# Editing a minibinder against a transposase IS200-like domain-containing protein

Target sequence: MSQSLSKLYTHIVFHTKNNQDLIKADVENELYAYLGGILKLNNCVPIKINGVEDHVHILCIMSKNIALADLLEELKRNSSRWIKTKGVNYKTFVWQGGYGGFSVSESIVKIVKRYIENQKEHHKTETFKEEYIRFLKEYDIDYDENYLWT

Starting binder: NEEEEKRKQKLIREYHAVKAVYDKELAKLKAQLQKVKDAAEKRGGFTEEEEKEENELERKIGEIDQAMVEAFDDVMRQIQ

Predicted structure:
Amino acid sequence: MSQSLSKLYTHIVFHTKNNQDLIKADVENELYAYLGGILKLNNCVPIKINGVEDHVHILCIMSKNIALADLLEELKRNSSRWIKTKGVNYKTFVWQGGYGGFSVSESIVKIVKRYIENQKEHHKTETFKEEYIRFLKEYDIDYDENYLWT
Amino acid sequence: NEEEEKRKQKLIREYHAVKAVYDKELAKLKAQLQKVKDAAEKRGGFTEEEEKEENELERKIGEIDQAMVEAFDDVMRQIQ
């Protein structure tokens, strides 16, 4: 019997158009479940999905057979289609173009999972924009402030 | 187990095959809709015929979007 040898842990972050508070309590848990389903249908393994009103965090094991950009397109397109069926308040739902994707080593995966579990607490004192810039700096990713939030 | 995984992968492949058909039809309908919108923009307004065509195209797009949500729900029920 062969074992799975792929461990491409990935921390994915993306947010609503213009950081609007579009993800409300009545849909958020279903949205997370729906995103998990999209991951499974693309041969990724969801580990933890959580967020607040303006963004989501995903920790998953990526399939070696899908490009990150293609997975993000699937996550955004299919979840947007689904959430627009949830009521008149969601007919104008839009994700922002762009995303963050960050590698996660096996040694810190439990720490990242706990961080994602505690999103509501983290964002009592930190905005999404502050959080995202901190991740970009931690990963030494160059960015242009003029295009980061558009 | 290995047999269960093969069944799941077959269902996932079938789902993606169905989705590809719907995505192709959506692309055609959205292109047609954009042509109507572009013509109306150049003229500065929609004709009555263009409004009717826009409404019909939007209805067809909505039907396909709903079918795609249902296909997703169906495959997820089968692979759980």
């Amino acid at each position: 019997m062969s074992q799975s040898l792929s461990k491409l842990y990935t921390h994915i972050v993306f947010h609503t158009k213009n950081n609007q508070d579009l993800i409300k309590a009545d849909v958020e848990n279903e949205l997370y479940a729906y995103l998990g389903g999209i991951l499974k249908l693309n041969n990724c393994v969801p580990i933890k999905i959580n967020g607040v009103e303006d963004h989501v965090h995903i920790l998953c094991i990526m399939s070696k057979n899908i490009a990150l950009a293609d997975l993000l397109e699937e996550l955004k397109r299919n979840s947007s289609r689904w959430i627009k069926t949830k009521g008149v308040n969601y007919k104008t739902f839009v994700w922002q173009g762009g995303y963050g994707g960050f590698s996660v080593s096996e040694s810190i995966v439990k720490i990242v999972k706990r961080y994602i579990e505690n999103q509501k607490e983290h964002h009592k004192t930190e905005t999404f924009k502050e959080e995202y810039i901190r991740f970009l700096k931690e990963y030494d990713i160059d960015y242009d402030e003029n295009y980061l939030w558009t | 187990n290995e047999e269960e995984e093969k069944r799941k992968q077959k269902l996932i492949r079938e789902y993606h095959a169905v989705k590809a058909v719907y995505d192709k039809e959506l692309a055609k309908l959205k292109a047609q809709l954009q042509k109507v919108k572009d013509a109306a923009e150049k003229r500065g307004g929609f004709t009555e015929e263009e409004e009717k065509e826009e409404n019909e195209l939007e209805r067809k797009i909505g039907e396909i979007d709903q079918a795609m949500v249902e296909a997703f729900d169906d495959v997820m029920r089968q692979i759980q």

Every structure and outcome here is a computed prediction, not a laboratory measurement.

## The surface around target L41

Q: Are the binder edits Y15W and V75I predicted to undermine what the starting design does well?

A: No, the mutant keeps pace. W15 rests against target L41 as the tyrosine did, while I75 only grazes that leucine, which the valine packed against. The added bulk brings no evident benefit, so the start remains the working design.

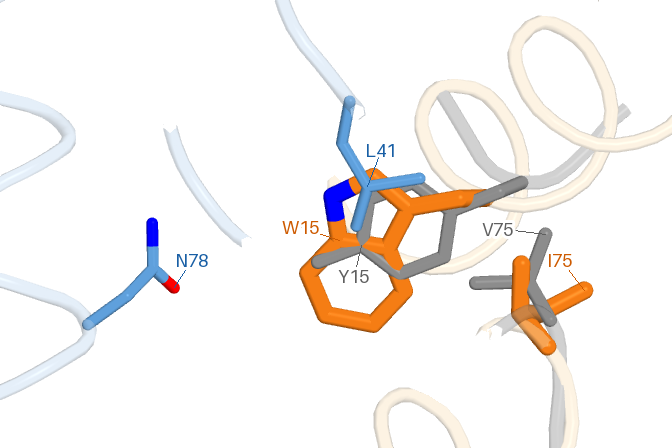
Y15W and V75I beside target L41 and N78, with old side chains gray, new ones orange and target residues blue. In every panel, a dashed line is a polar contact in that particular model; the text follows the consensus of the predictions, so the two can differ.

Q: Would the H16F, Q66K mutant be preferred for engaging the target?

A: No, the working design is predicted to bind better. F16 lies against target L41 but cannot make histidine's hydrogen bond to its backbone. Position 66 loses a faint contact with target T85, and binder Q9 loses its hydrogen bond to target N43. The missing bonds may explain the decline, though neither edit is tested alone.

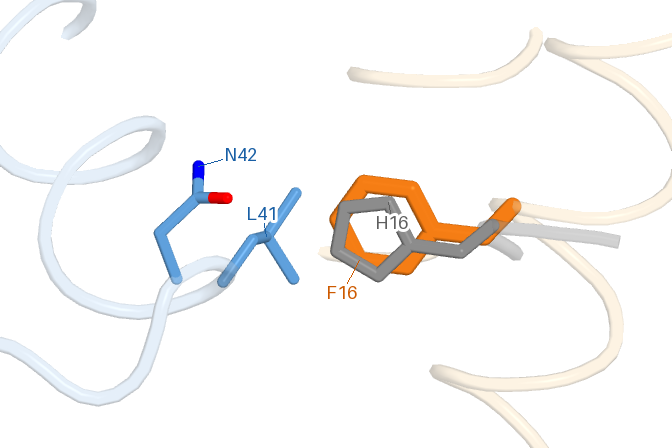
H16F beside target L41 and N42.

## The target's basic residues and their neighbors

Q: Do L26E and Q80D affect predicted binding?

A: They seem to: it improves greatly. Binder L26 only brushed target R81, whereas E26 forms a salt bridge with it. At the binder's tail, D80 pairs with target K40, where glutamine had no lasting partner. Both acids meet positive charges, so either or both may be responsible. This mutant becomes the working design.

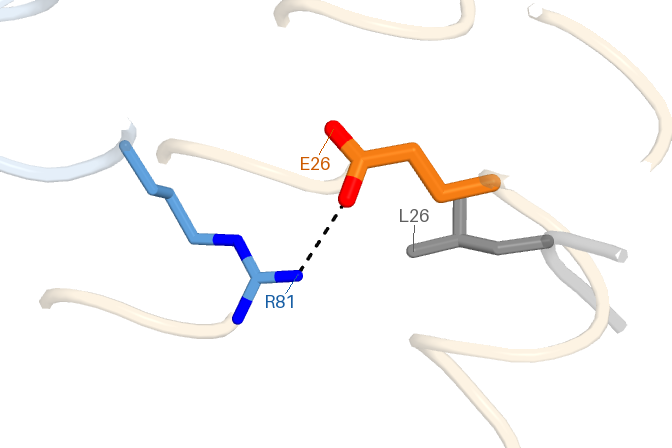
L26E beside target R81.

Q: How does predicted binding shift, if at all, with Y15R and E26D?

A: It shifts sharply downward, and the binder cannot be placed reliably. Arginine puts a charge where tyrosine covered the nonpolar target L41, and aspartate shortens the acid that reached target R81. Either could hurt, but there are no dependable new contacts to judge by.

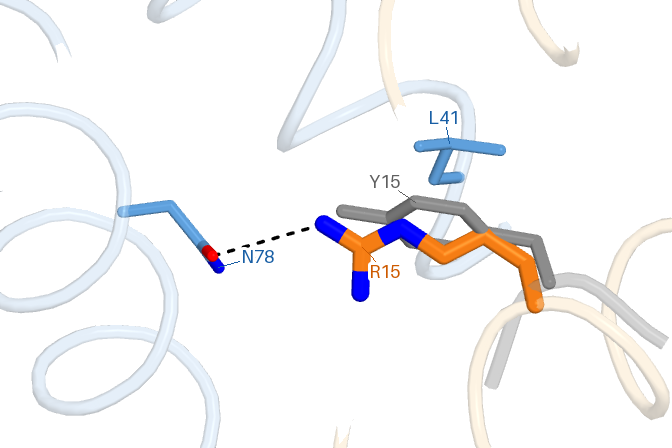
Y15R with target L41 and N78.

## The binder's second helix

Q: Are D65E and F72W expected to undermine the working design?

A: Yes, severely. Binder F72 nestled among target Y34, G37, I38 and L41, but the larger W72 lies against target N78 instead. E65 still touches target R81, while its salt bridge moves to target K84. Binder Y15 gains hydrogen bonds to target E74 and N78, and binder H16 loses its bond to the target backbone. The rearrangement suggests that tryptophan fits the original site poorly.

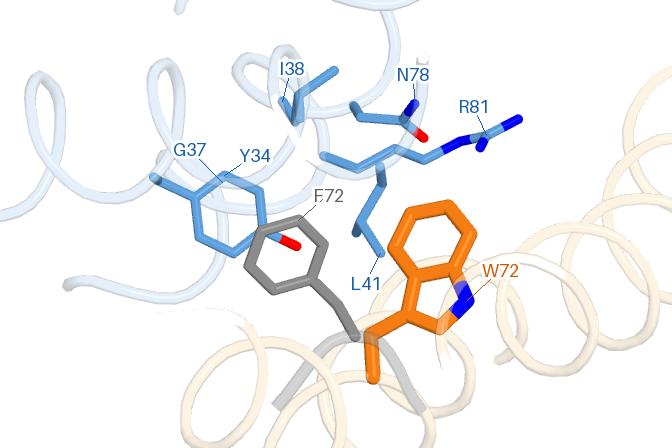
F72W with target Y34, G37, I38, L41, N78 and R81.

Q: Would D65E alone be preferred over the working design?

A: No, its predicted binding is weaker. Glutamate keeps the charge and the packing against target R81 but loses the salt bridge, so aspartate's shorter reach seems to matter. The drop is smaller than in the previous mutant, implying that F72W added harm there.

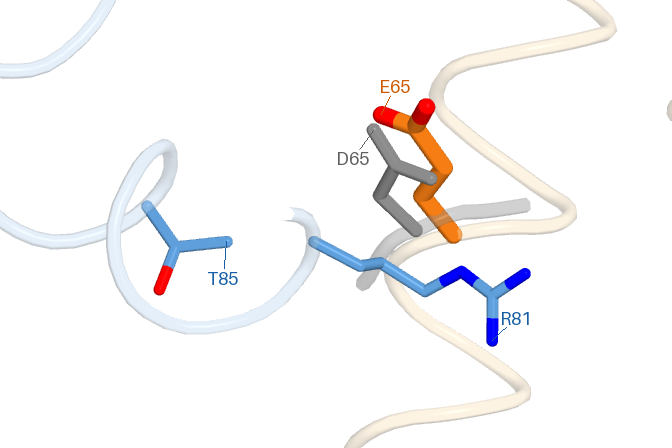
D65E beside target R81 and T85.

Q: Do F72H and M76V affect modelled binding?

A: They seem to: it improves. H72 keeps phenylalanine's contacts with target Y34, G37, I38 and L41, and V76 keeps methionine's with target G37 and L41. These unchanged partners do not explain the gain or show which edit supplies it. Both edits join the working design.

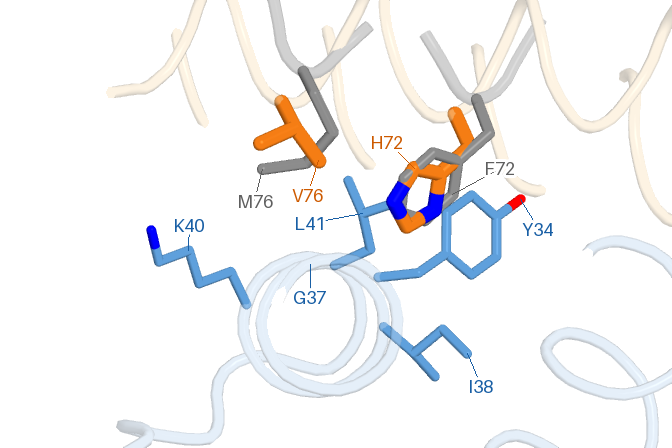
F72H and M76V with target Y34, G37, I38, K40 and L41.

Q: Which way, if any, does predicted binding move with M68D and H72Y?

A: It falls steeply, leaving no trustworthy arrangement of the complex. Aspartate removes the long nonpolar chain that leaned on target R81, and tyrosine may crowd the site around target G37. The blame cannot be divided, but adding an acid near an arginine evidently guarantees nothing.

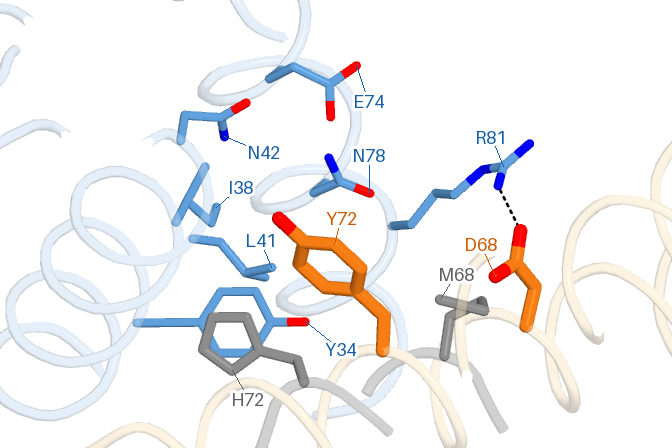
H72Y and M68D with target Y34, I38, L41, N42, E74, N78 and R81.

## Across the two target helices

Q: Is K19L predicted to undermine the working design?

A: No, it keeps pace. On the binder's first helix, K19 formed a salt bridge with target E74 and a hydrogen bond with target N78, but sat near the target's like-charged R77 and R81. Leucine only skims all four. Lost attraction and relieved repulsion may cancel, and K19 stays.

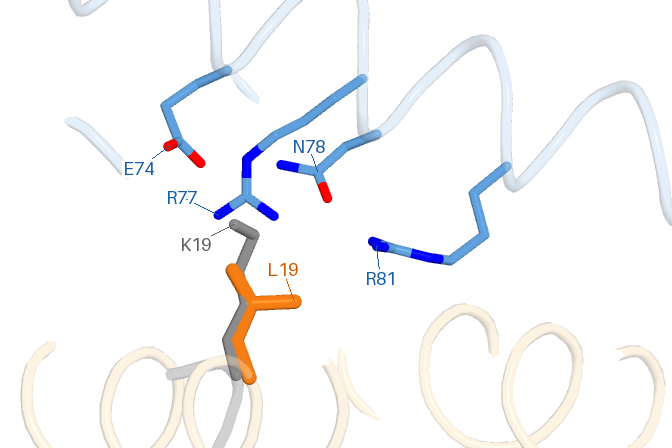
K19L with target E74, R77, N78 and R81.

Q: Would the H72R mutant be preferred for engaging the target?

A: No, the working design is predicted to bind far better. Histidine sat among target Y34, G37, I38 and L41, whereas the mutant finds no convincing placement. This largely nonpolar patch probably suits a compact ring better than a long, charged chain.

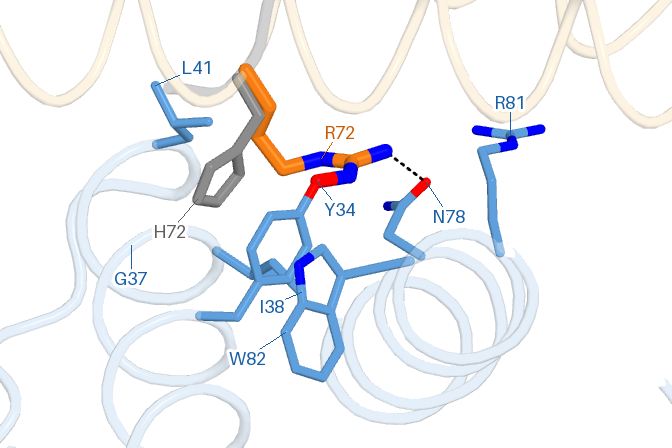
H72R with target Y34, G37, I38, L41, N78, R81 and W82.

Q: Do Y15L and I79V make a difference to predicted binding?

A: They seem to: it weakens greatly. L15 scarcely reaches target L41, which tyrosine packed against. I79 lightly touched target K40 and L41, and V79 brushes only the latter. Binder K19 also loses its salt bridge to target E74. The smaller side chains may leave the interface underfilled, though their effects are not separated.

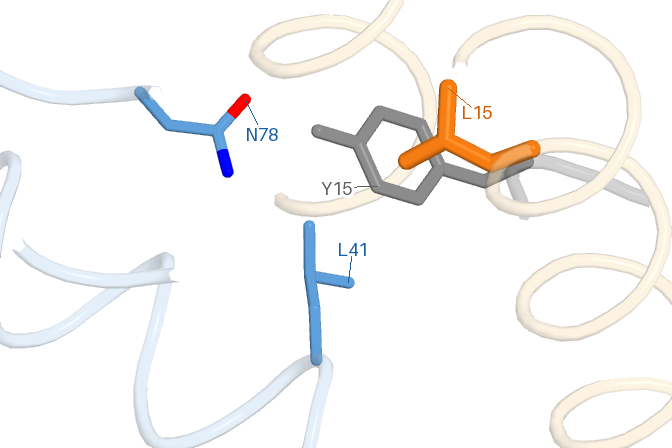
Y15L beside target L41 and N78.

## Around target R77 and R81

Q: How does computed binding shift, if at all, with D65Y?

A: It shifts far downward, and no reliable binding geometry emerges. Aspartate both packed against target R81 and paired with its charge. Neutral tyrosine cannot replace that salt bridge, and its bulk may add to the problem.

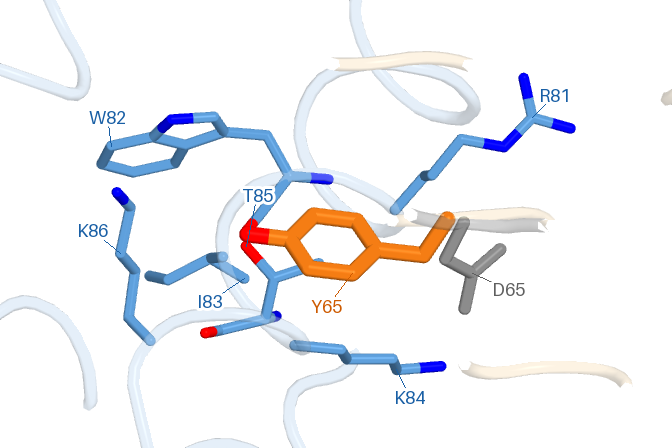
D65Y laid onto the earlier design's pose, with target R81, W82, I83, K84, T85 and K86.

Q: Is A27D expected to undermine what the working design does well?

A: No, it builds on it, improving predicted binding. Alanine had no stable target contact, but D27 forms a salt bridge with target R77. That arginine also gains a salt bridge from binder E26, plus packing and a backbone hydrogen bond with binder D23. The first helix's acids appear to hold it cooperatively, and A27D is carried forward.

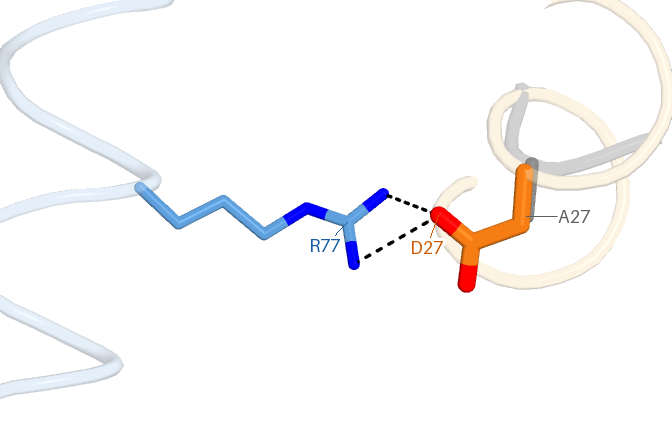
A27D beside target R77.

Q: Would D65H be preferred over the working design?

A: No, the working design has far stronger predicted binding. Histidine still lies against target R81 but lacks aspartate's salt bridge, and binder E26 loses its pairing with target R77. As with glutamate here, packing alone seems insufficient.

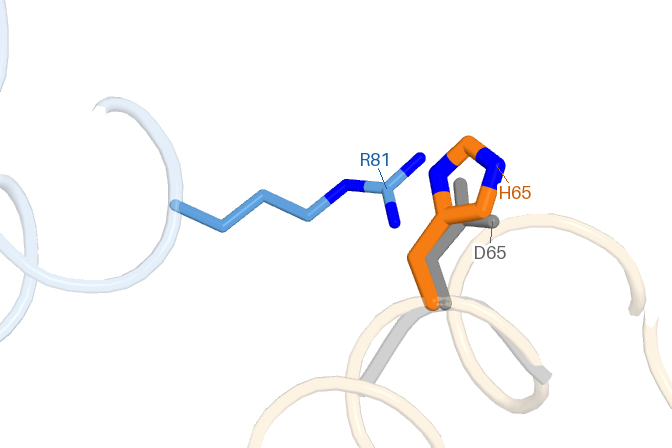
D65H beside target R81, with the old binder laid onto the new pose.

Q: Do K37I and Q66E affect modelled binding?

A: They don't appear to. Binder position 37 has no persistent target contact with either side chain. E66 settles against target T85, which glutamine only grazed, but the closer contact seems to add little. Neither edit is kept.

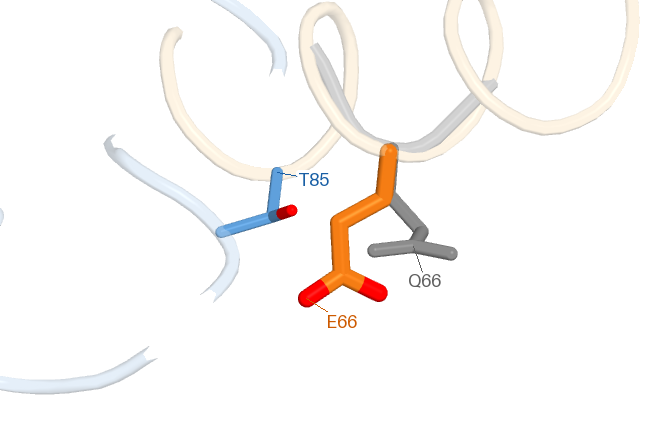
Q66E beside target T85.

Q: How does predicted binding shift, if at all, with K19L and E41D?

A: It shifts downward, so the working design stands. Leucine again gives up lysine's bonds to target E74 and N78, and binder E26 loses its salt bridge to target R77. Binder position 41 has no lasting target contact before or after. K19L was neutral earlier, but since A27D the lysine no longer sits near target R77, perhaps leaving less repulsion to relieve. An indirect effect of E41D is also possible.

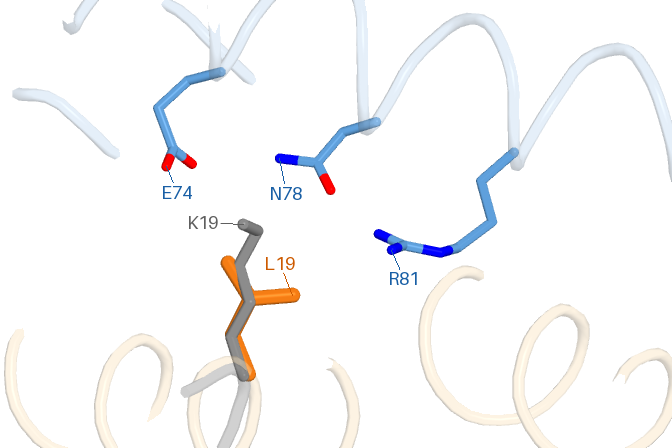
K19L with target E74, N78 and R81.

## The whole interface

The best design carries L26E, A27D, F72H, M76V and Q80D. It has a confidently modelled interface and is predicted to bind far better than the start.

Final binder: NEEEEKRKQKLIREYHAVKAVYDKEEDKLKAQLQKVKDAAEKRGGFTEEEEKEENELERKIGEIDQAMVEAHDDVVRQID

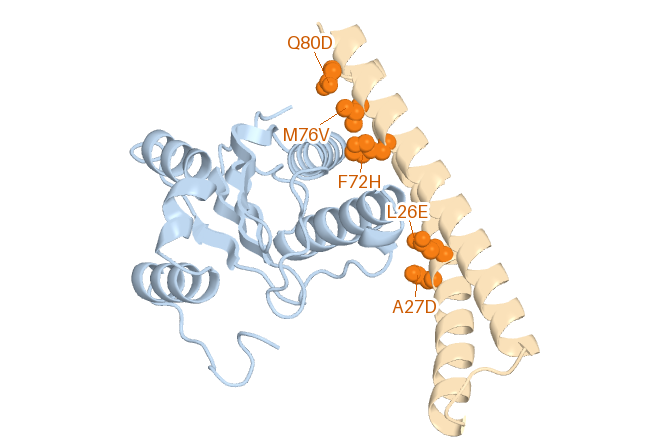
The final complex, with the target pale blue, the binder pale orange and side chains that differ from the start as orange spheres.

The predictions favor acids facing the target's positive charges: binder D23, E26 and D27 around target R77 and R81, and binder D80 beside target K40. Binder position 65 favors aspartate specifically, since glutamate, histidine and tyrosine all fare worse.

They also favor close packing on the patch formed by target Y34, G37, I38 and L41. On the binder, this means a compact ring at 72, best seen as histidine together with V76, an aromatic residue at 15, and nonpolar side chains at 12, 75 and 79. Binder Q9 and H16 add hydrogen bonds nearby, while binder M68 and V69 cover target R81 and W82.

The predictions argue against arginine at binder position 72. On the less certain evidence of paired edits, they also discourage larger rings there, arginine or leucine at 15, phenylalanine at 16, and aspartate at 26 or 68.